# Designing a minibinder against TsaE

The target is the tRNA threonylcarbamoyladenosine biosynthesis protein TsaE from Actinomycetota.

Target sequence: MIVVEAPTPGDTRRIGRALAGLVQPGDIILLSGSLGAGKTVLAAGIGEGIGVAEPLTSPSFVLARHYRDGFMPLLHADVYRIGSAGEFEDLDLIEAARDGVLLIEWGDVVAGRLPDTCLSVEIEGGGDGTRTIRLRPSEPWSGRPLEPAMREAARGARG

Starting binder sequence: MTLEEAIERMDRVFDAHDEKKRRGEDPFAGLVTEEELEELRRVIMAVDEEDFIFPGGRKGMERFFEEMARALRRQ

Here is the predicted structure of the unmutated complex.
């Protein structure tokens, strides 16, 4: 498990941009955390890093939105409104996203219905605005320099 | 109405629908005006199905709009 701190939303976004540099087609990233914890800010950072021109915003009642203008397709889903695991399975998001990356906000709710090859990212907010970001890579990620990239992004070593 | 405005409005429509259902009321009654319904339906149903995934798919959204239209005719 990798743990980094993000004192500001800009830090959360930078961590997302760094994560985007490591994603590969077929990846699934589960974003969990309470309402307002920063899941959408992290997702926006990932979108920026992939080169999506529009800022990612929460899909809201539209359960998932596909972005195709970056260097790989990105399917951004928010499963907060899904009332059952059966509704989730009926969406077939994994198939829809197979040529790119699937980002699922509230992914802990549906984690049992997804392959064990996902990257799980938990974001916890303190009362002071600082975020703690916990990344739990699965086997496909073990060969990628995830920990060095996350620690560098957290230090703000851009310059 | 822009697509982003329509999405935000529909989010509030779904919230109101769910609240009315919890209270045992007609969940489609009074959600939108006729003008809003026409505008929302036009904007939302024009999106590319490959880019947007709705609850119940395109057919599910069409049924939702039809139920709101029926509720307006009952008022």
């Amino acid at each position: 498990m990798i743990v980094v701190e993000a004192p500001t939303p800009g830090d959360t976004r930078r961590i997302g941009r760094a994560l985007a540099g490591l994603v590969q087609p077929g990846d699934i990233i589960l974003l969990s955390g309470s309402l307002g914890a920063g899941k959408t800010v992290l997702a926006a950072g990932i979108g920026e890093g992939i080169g999506v021109a529009e800022p990612l915003t929460s899909p809201s009642f539209v359960l998932a939105r596909h972005y195709r203008d970056g260097f790989m397709p990105l399917l951004h889903a928010d499963v907060y409104r899904i009332g059952s695991a059966g509704e989730f399975e009926d969406l077939d998001l994994i198939e829809a996203a197979r040529d790119g990356v699937l980002l699922i906000e509230w992914g802990d709710v549906v984690a049992g219905r997804l392959p064990d090859t996902c990257l799980s990212v938990e974001i916890e907010g303190g009362g002071d605005g600082t975020r703690t970001i916990r990344l739990r890579p699965s086997e496909p990620w073990s060969g990628r320099p995830l920990e060095p990239a996350m620690r560098e992004a957290a230090r703000g070593a851009r310059g | 109405m822009t697509l982003e405005e329509a999405i935000e409005r529909m989010d509030r429509v779904f919230d109101a629908h769910d609240e009315k259902k919890r209270r045992g009321e007609d969940p489609f009654a009074g959600l939108v005006t006729e003008e809003e319904l026409e505008e929302l339906r036009r904007v939302i149903m024009a999106v590319d199905e490959e880019d947007f995934i709705f609850p119940g798919g395109r057919k599910g959204m069409e049924r939702f709009f039809e139920e709101m239209a029926r509720a307006l005719r009952r008022q």

Every structure and every effect on binding described here is computed, not measured.

## Round 1: Asp15→Tyr

Asp15 sits in the binder's first helix. The starting design has no reliable docked pose, so its contacts are unknown.

Computed binding goes up sharply, and this variant becomes the current lead. Tyr15 makes no consistent contact with the target, so its contacts do not explain the gain.

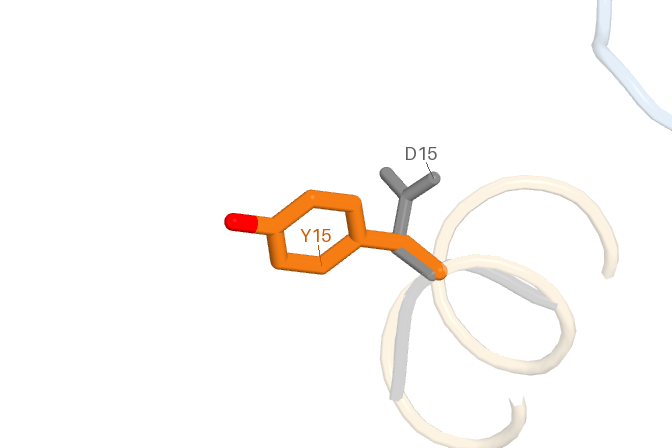
Asp15→Tyr, with the old binder overlaid on the new pose, the old side chain gray and the new one orange; target residues, blue in the close-ups, are too distant to appear. In every panel, a dashed line is a polar contact in that particular model; the text counts only contacts that most of the models share.

## Round 2: Phe52→Leu

Phe52, in the binder's strand, rests against the target's Val62 and Arg65.

Predicted affinity decreases, and Phe52 stays. Leucine touches the same residues, but binder Pro55 loses contact with target Phe61. New contacts elsewhere, including a salt bridge from binder Glu50 to target Arg68, do not compensate. The broader aromatic ring may seat the strand better.

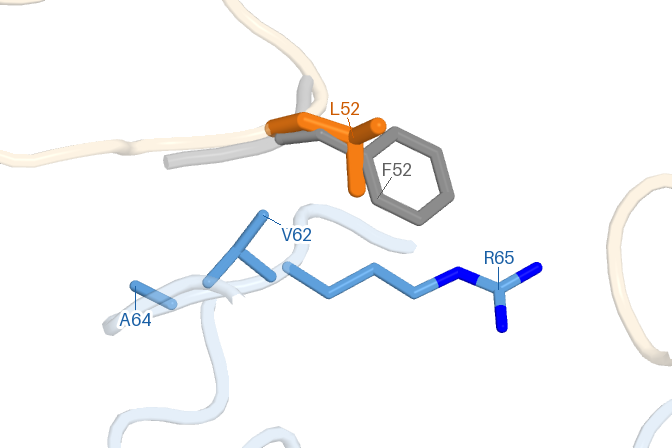
Phe52→Leu beside target Val62, Ala64 and Arg65.

## Round 3: Glu50→Ser

The binder's loop residue Glu50 only grazes target His66 and Arg68.

The variant underperforms badly in silico and is dropped. Ser50 gains a backbone hydrogen bond to Arg68, and binder Ile7 reaches target Val62, but the first helix loses packing against target Glu54 and Pro59. Negative charge near Arg68 may matter even without close contact.

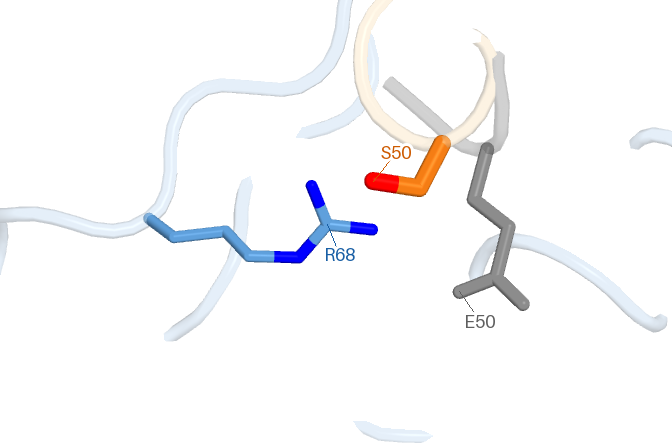
Glu50→Ser with target Arg68.

## Round 4: Asp48→Pro

Asp48 lies in a binder loop and has no lasting contact with the target.

Computed binding goes down steeply, with no dependable pose, so Asp48 is retained. Proline restricts backbone angles and may distort the loop leading into the strand.

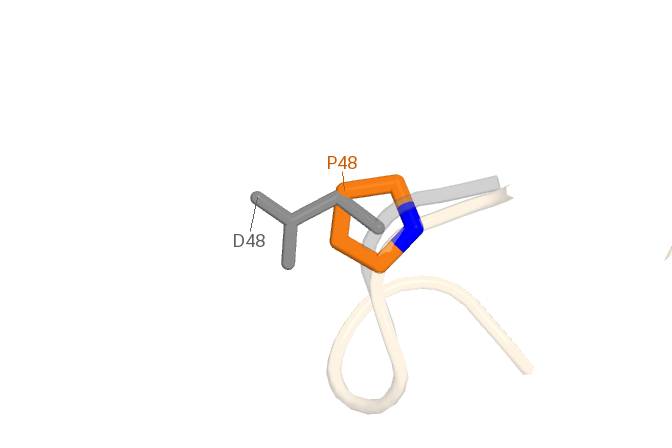
Asp48→Pro, with the variant overlaid on the earlier pose and no target residue near enough to draw.

## Round 5: Pro55→Ile

Pro55, just past the binder's strand, lies against target Phe61 and Leu63.

Predicted affinity increases greatly, and the current lead now carries both Tyr15 and Ile55. Isoleucine keeps those contacts, reaches target Val62 and Arg81, and forms a backbone-to-backbone hydrogen bond with Phe61. Proline has no amide hydrogen to donate, so replacing it probably lets the binder extend its pairing with the target's backbone.

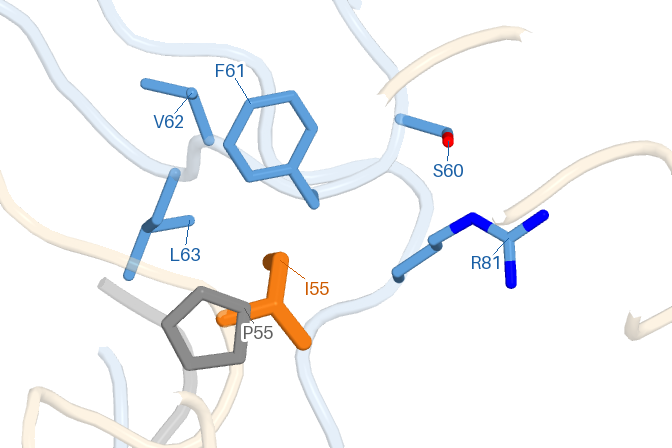
Pro55→Ile among target Ser60, Phe61, Val62, Leu63 and Arg81.

## Round 6: Ile7→Phe

From the binder's first helix, Ile7 touches target Pro59 and Phe61.

This change brings a large drop in predicted affinity and is discarded. Phe7 keeps both contacts and reaches target Val62, as binder Phe54 now does too. However, binder Phe52 loses Val62, and binder Glu4 stops packing against target Glu54. The bulkier ring may crowd a well-fitted patch.

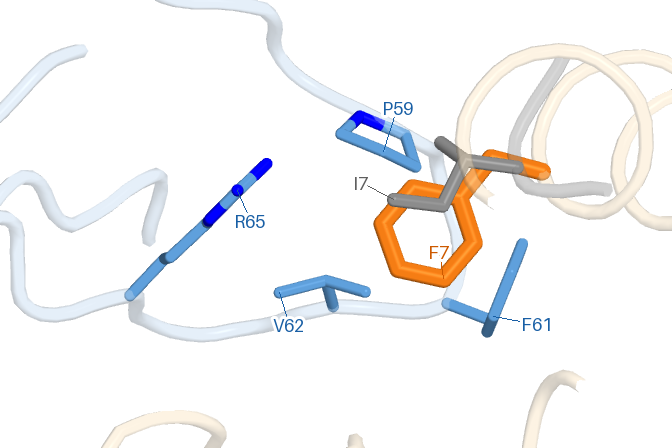
Ile7→Phe near target Pro59, Phe61, Val62 and Arg65.

## Round 7: Phe54→Met

The binder's strand residue Phe54 packs against target Phe61.

In silico, the variant underperforms the current lead by a wide margin and is set aside. The pose shifts: Met54 lies against target Leu63 instead, and binder Ile7 leaves target Pro59 and meets Leu63. Contact between the phenylalanine rings may help fix the binder's position in a way that flexible methionine cannot.

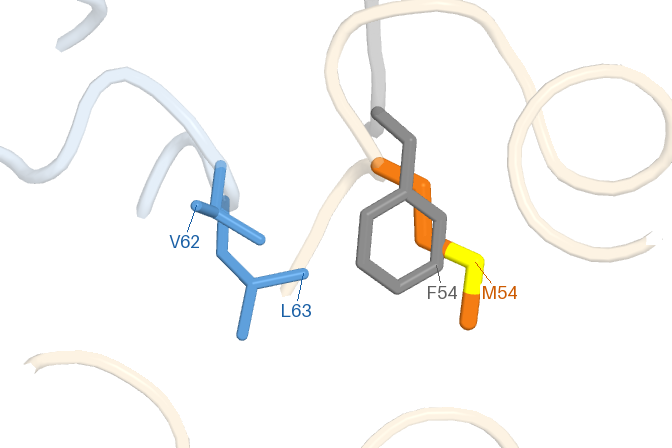
Phe54→Met by target Val62 and Leu63, with the old binder overlaid on the new pose.

## Round 8: Ile55→Arg

Binder Ile55 shares a backbone hydrogen bond with target Phe61 and packs against Phe61, Val62, Leu63 and Arg81.

Computed binding is essentially unchanged, and Ile55 remains. Arginine preserves the backbone bond and the packing on Phe61 and Leu63, while adding hydrogen bonds to the backbone of target Ser60, Val62, Asp78 and Tyr80. It gives up the other packing, and binder Asp18 loses its salt bridge to Arg81. These gains and losses may cancel.

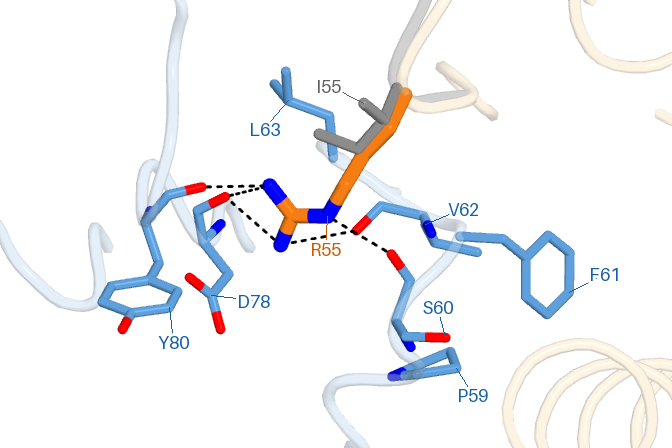
Ile55→Arg with target Pro59 through Leu63, Asp78 and Tyr80.

## Round 9: Phe54→Ala

This change removes the binder ring that rests on target Phe61.

Predicted affinity decreases dramatically, no convincing pose remains, and Phe54 is kept. Alanine's methyl group probably leaves a gap where the ring supplied hydrophobic surface.

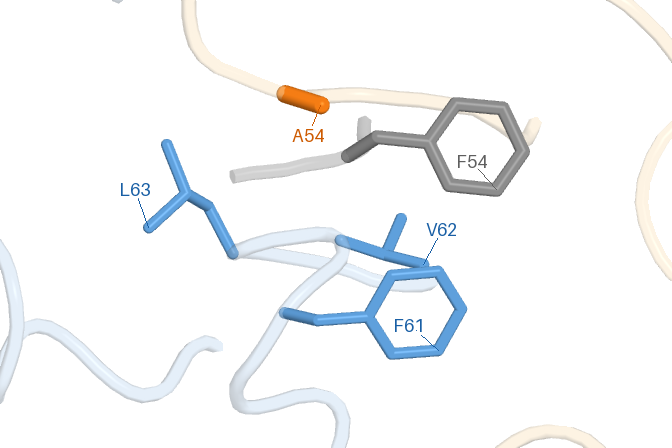
Phe54→Ala beside target Phe61, Val62 and Leu63.

## Round 10: Asp51→Leu

Asp51, in the loop just before the binder's strand, shares a backbone hydrogen bond with target His66. It also packs against His66 and Arg68 and forms a salt bridge with the latter.

Computed binding goes down substantially, so Asp51 stays. Leucine retains only the backbone bond. Since it is fairly close to aspartate in size, the missing negative charge opposite Arg68 is a likely cause.

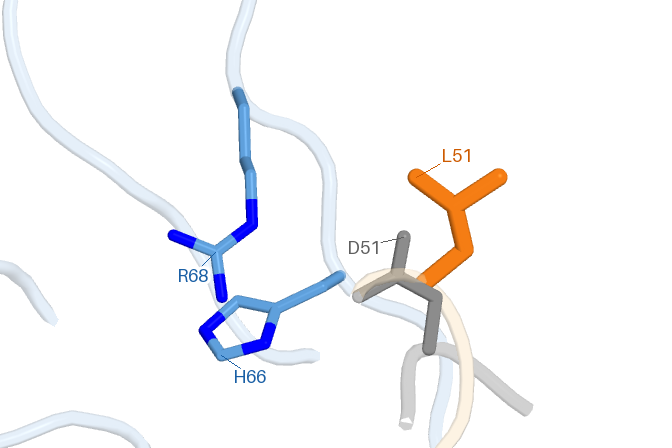
Asp51→Leu facing target His66 and Arg68.

## Round 11: Phe54→His

Here an imidazole replaces the binder's phenyl ring next to target Phe61.

The variant heavily underperforms in silico and is not adopted. It has no reliable pose. Histidine is aromatic but smaller and more polar; together with methionine and alanine, it suggests that this position needs a large, nonpolar ring.

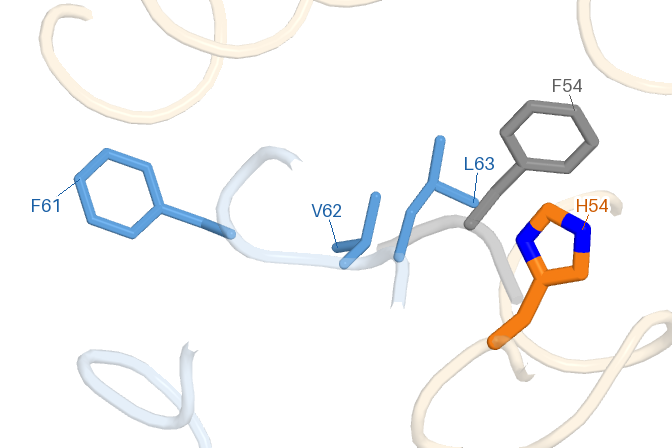
Phe54→His beside target Phe61, Val62 and Leu63.

## Round 12: Asp11→Ser

Asp11, in the binder's first helix, touches target Pro59 and hydrogen-bonds to both the side chain and the backbone of target Ser60.

A large decrease in predicted affinity leaves the current lead in place. Serine still bonds to Ser60, but loses the bond to its backbone and the Pro59 contact. Binder Asp51 also stops packing on target His66. Aspartate's longer, branched carboxylate side chain probably grips this target loop more fully than a hydroxyl can.

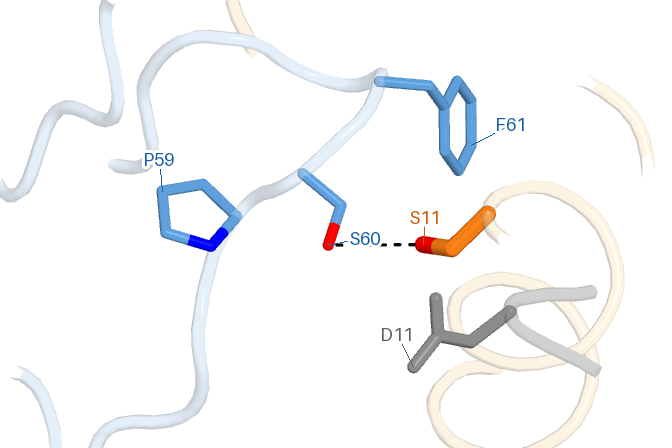
Asp11→Ser near target Pro59, Ser60 and Phe61.

## Round 13: Asp51→Pro

This round returns to binder Asp51, which pairs with the backbone of target His66 and the charge of Arg68.

Computed binding goes down sharply, and the change is rejected. The variant cannot be placed with confidence. Like leucine, proline removes the charge, and it may also disrupt the backbone pairing.

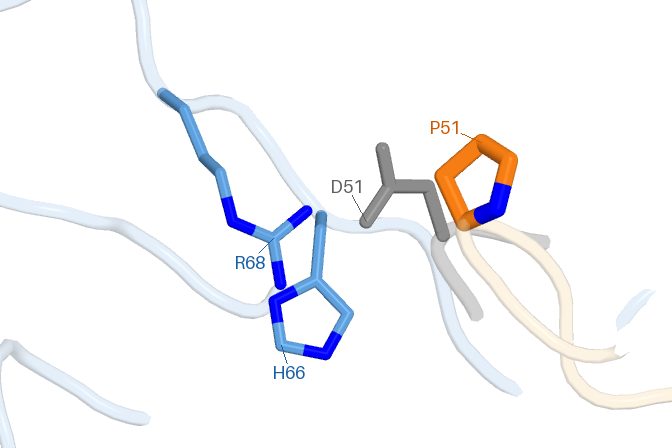
Asp51→Pro facing target His66 and Arg68.

## Round 14: Met61→Arg

Met61, in the binder's third helix, leans on the target's Phe61.

Predicted affinity decreases steeply, so Met61 is retained. No dependable pose emerges. Arginine likely brings a charge into the nonpolar surroundings of the target's ring, where it would be costly to bury.

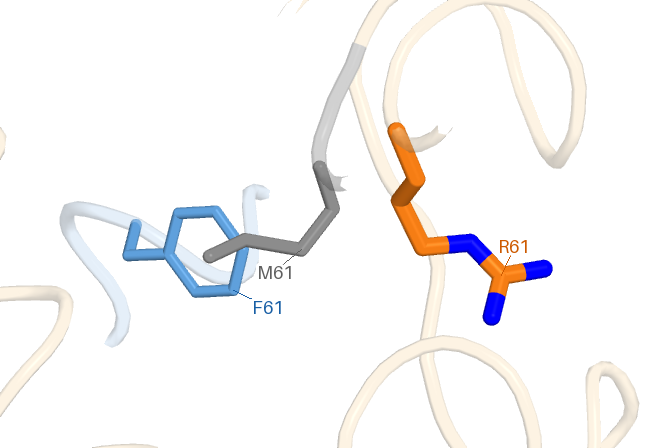
Binder Met61→Arg next to target Phe61.

## Round 15: Ile55→Met

Binder Ile55 contacts target Phe61, Val62, Leu63 and Arg81, with a backbone hydrogen bond to Phe61.

The variant performs about as well as the current lead in silico, and Ile55 stays. Methionine keeps all of this except the Val62 contact. Isoleucine, arginine and methionine all make the backbone bond that proline lacks, suggesting that it matters more than the exact side chain.

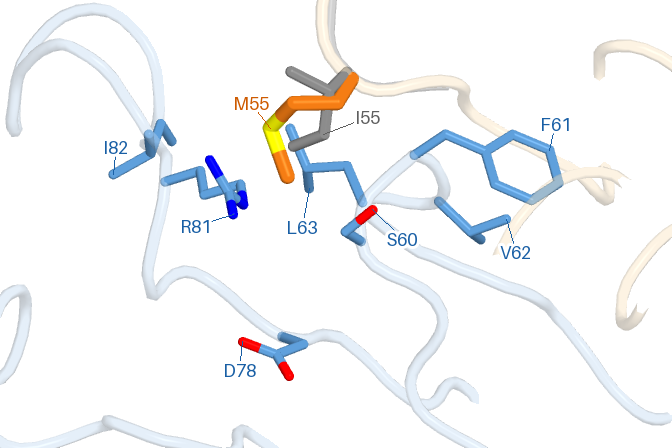
Ile55→Met among target Ser60 through Leu63, Asp78, Arg81 and Ile82.

## Round 16: Met61→Gln

Binder Met61, which touches target Phe61, is exchanged for a neutral, polar residue of similar length.

Computed binding goes far down, with no trustworthy pose, and methionine remains. Since glutamine shares arginine's outcome, the likely problem is lost hydrophobic character rather than charge alone.

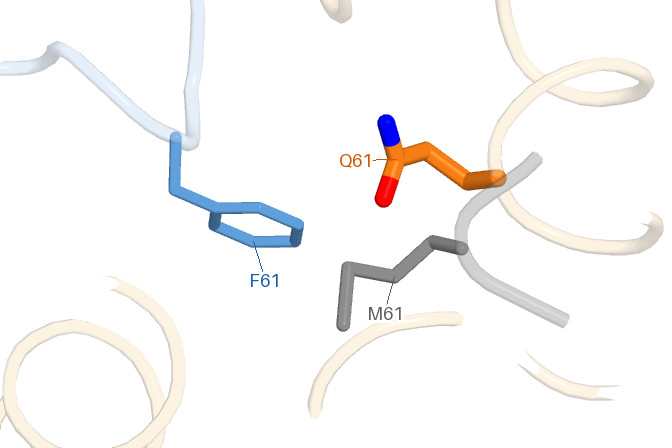
Binder Met61→Gln next to target Phe61.

## Round 17: Asp51→Trp

A bulky indole replaces binder Asp51, the partner of target His66 and Arg68.

The variant underperforms severely in silico and is discarded. It has no reliable pose. Bulk may contribute, but every replacement tried here removes the carboxylate, which points again to the salt bridge.

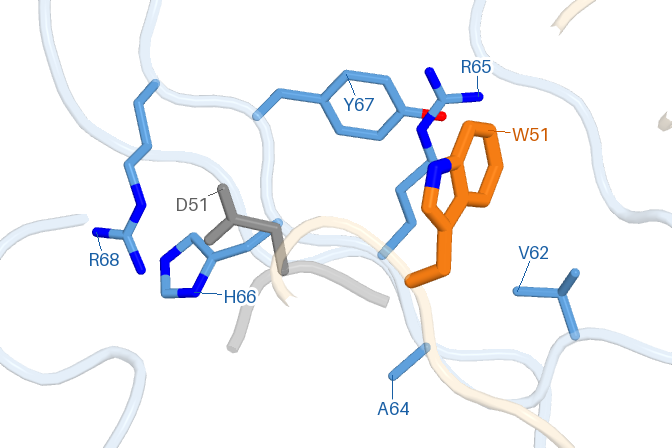
Asp51→Trp, with the variant overlaid on the earlier pose, near target Val62 and Ala64 through Arg68.

## The final design and what the predictions favor

The best design comes from round 5 and carries Asp15→Tyr and Pro55→Ile. Its interface is confidently modelled, and its predicted affinity is far above that of the start.

Final binder sequence: MTLEEAIERMDRVFYAHDEKKRRGEDPFAGLVTEEELEELRRVIMAVDEEDFIFIGGRKGMERFFEEMARALRRQ

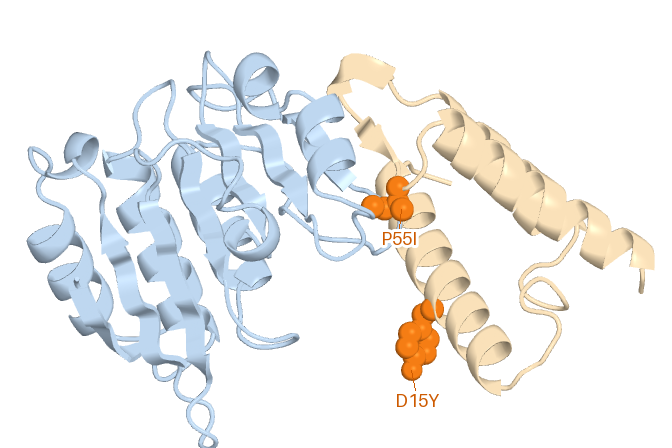
The final complex, with the target pale blue, the binder pale orange and the changed side chains as orange spheres.

The predictions favor a hydrophobic cradle for target Phe61, formed by binder Ile7, Met10, Phe14, Ile44, Phe54, Ile55 and Met61. Position 54 prefers phenylalanine, position 61 a nonpolar side chain, and position 7 isoleucine over a larger ring.

They also favor backbone pairing along the target's strand and the adjoining loop: binder Asp51 with His66, Ile53 with Leu63 and Ala64, and Ile55 with Phe61. Position 55 accepts isoleucine, methionine or arginine, while position 52 prefers phenylalanine to leucine against target Val62 and Arg65.

Acidic binder residues complete the modelled interface. Asp11 holds target Ser60, and Asp51 pairs with Arg68. Binder Glu4 and Asp18 form salt bridges with target Arg65 and Arg81, though neither is tested by substitution. Binder Tyr15 and Glu50 are worth keeping despite little or no direct contact.

On these predictions, a design should avoid proline at binder positions 48, 51 and 55, polar replacements at 54 and 61, and loss of the carboxylates at 11, 50 and 51.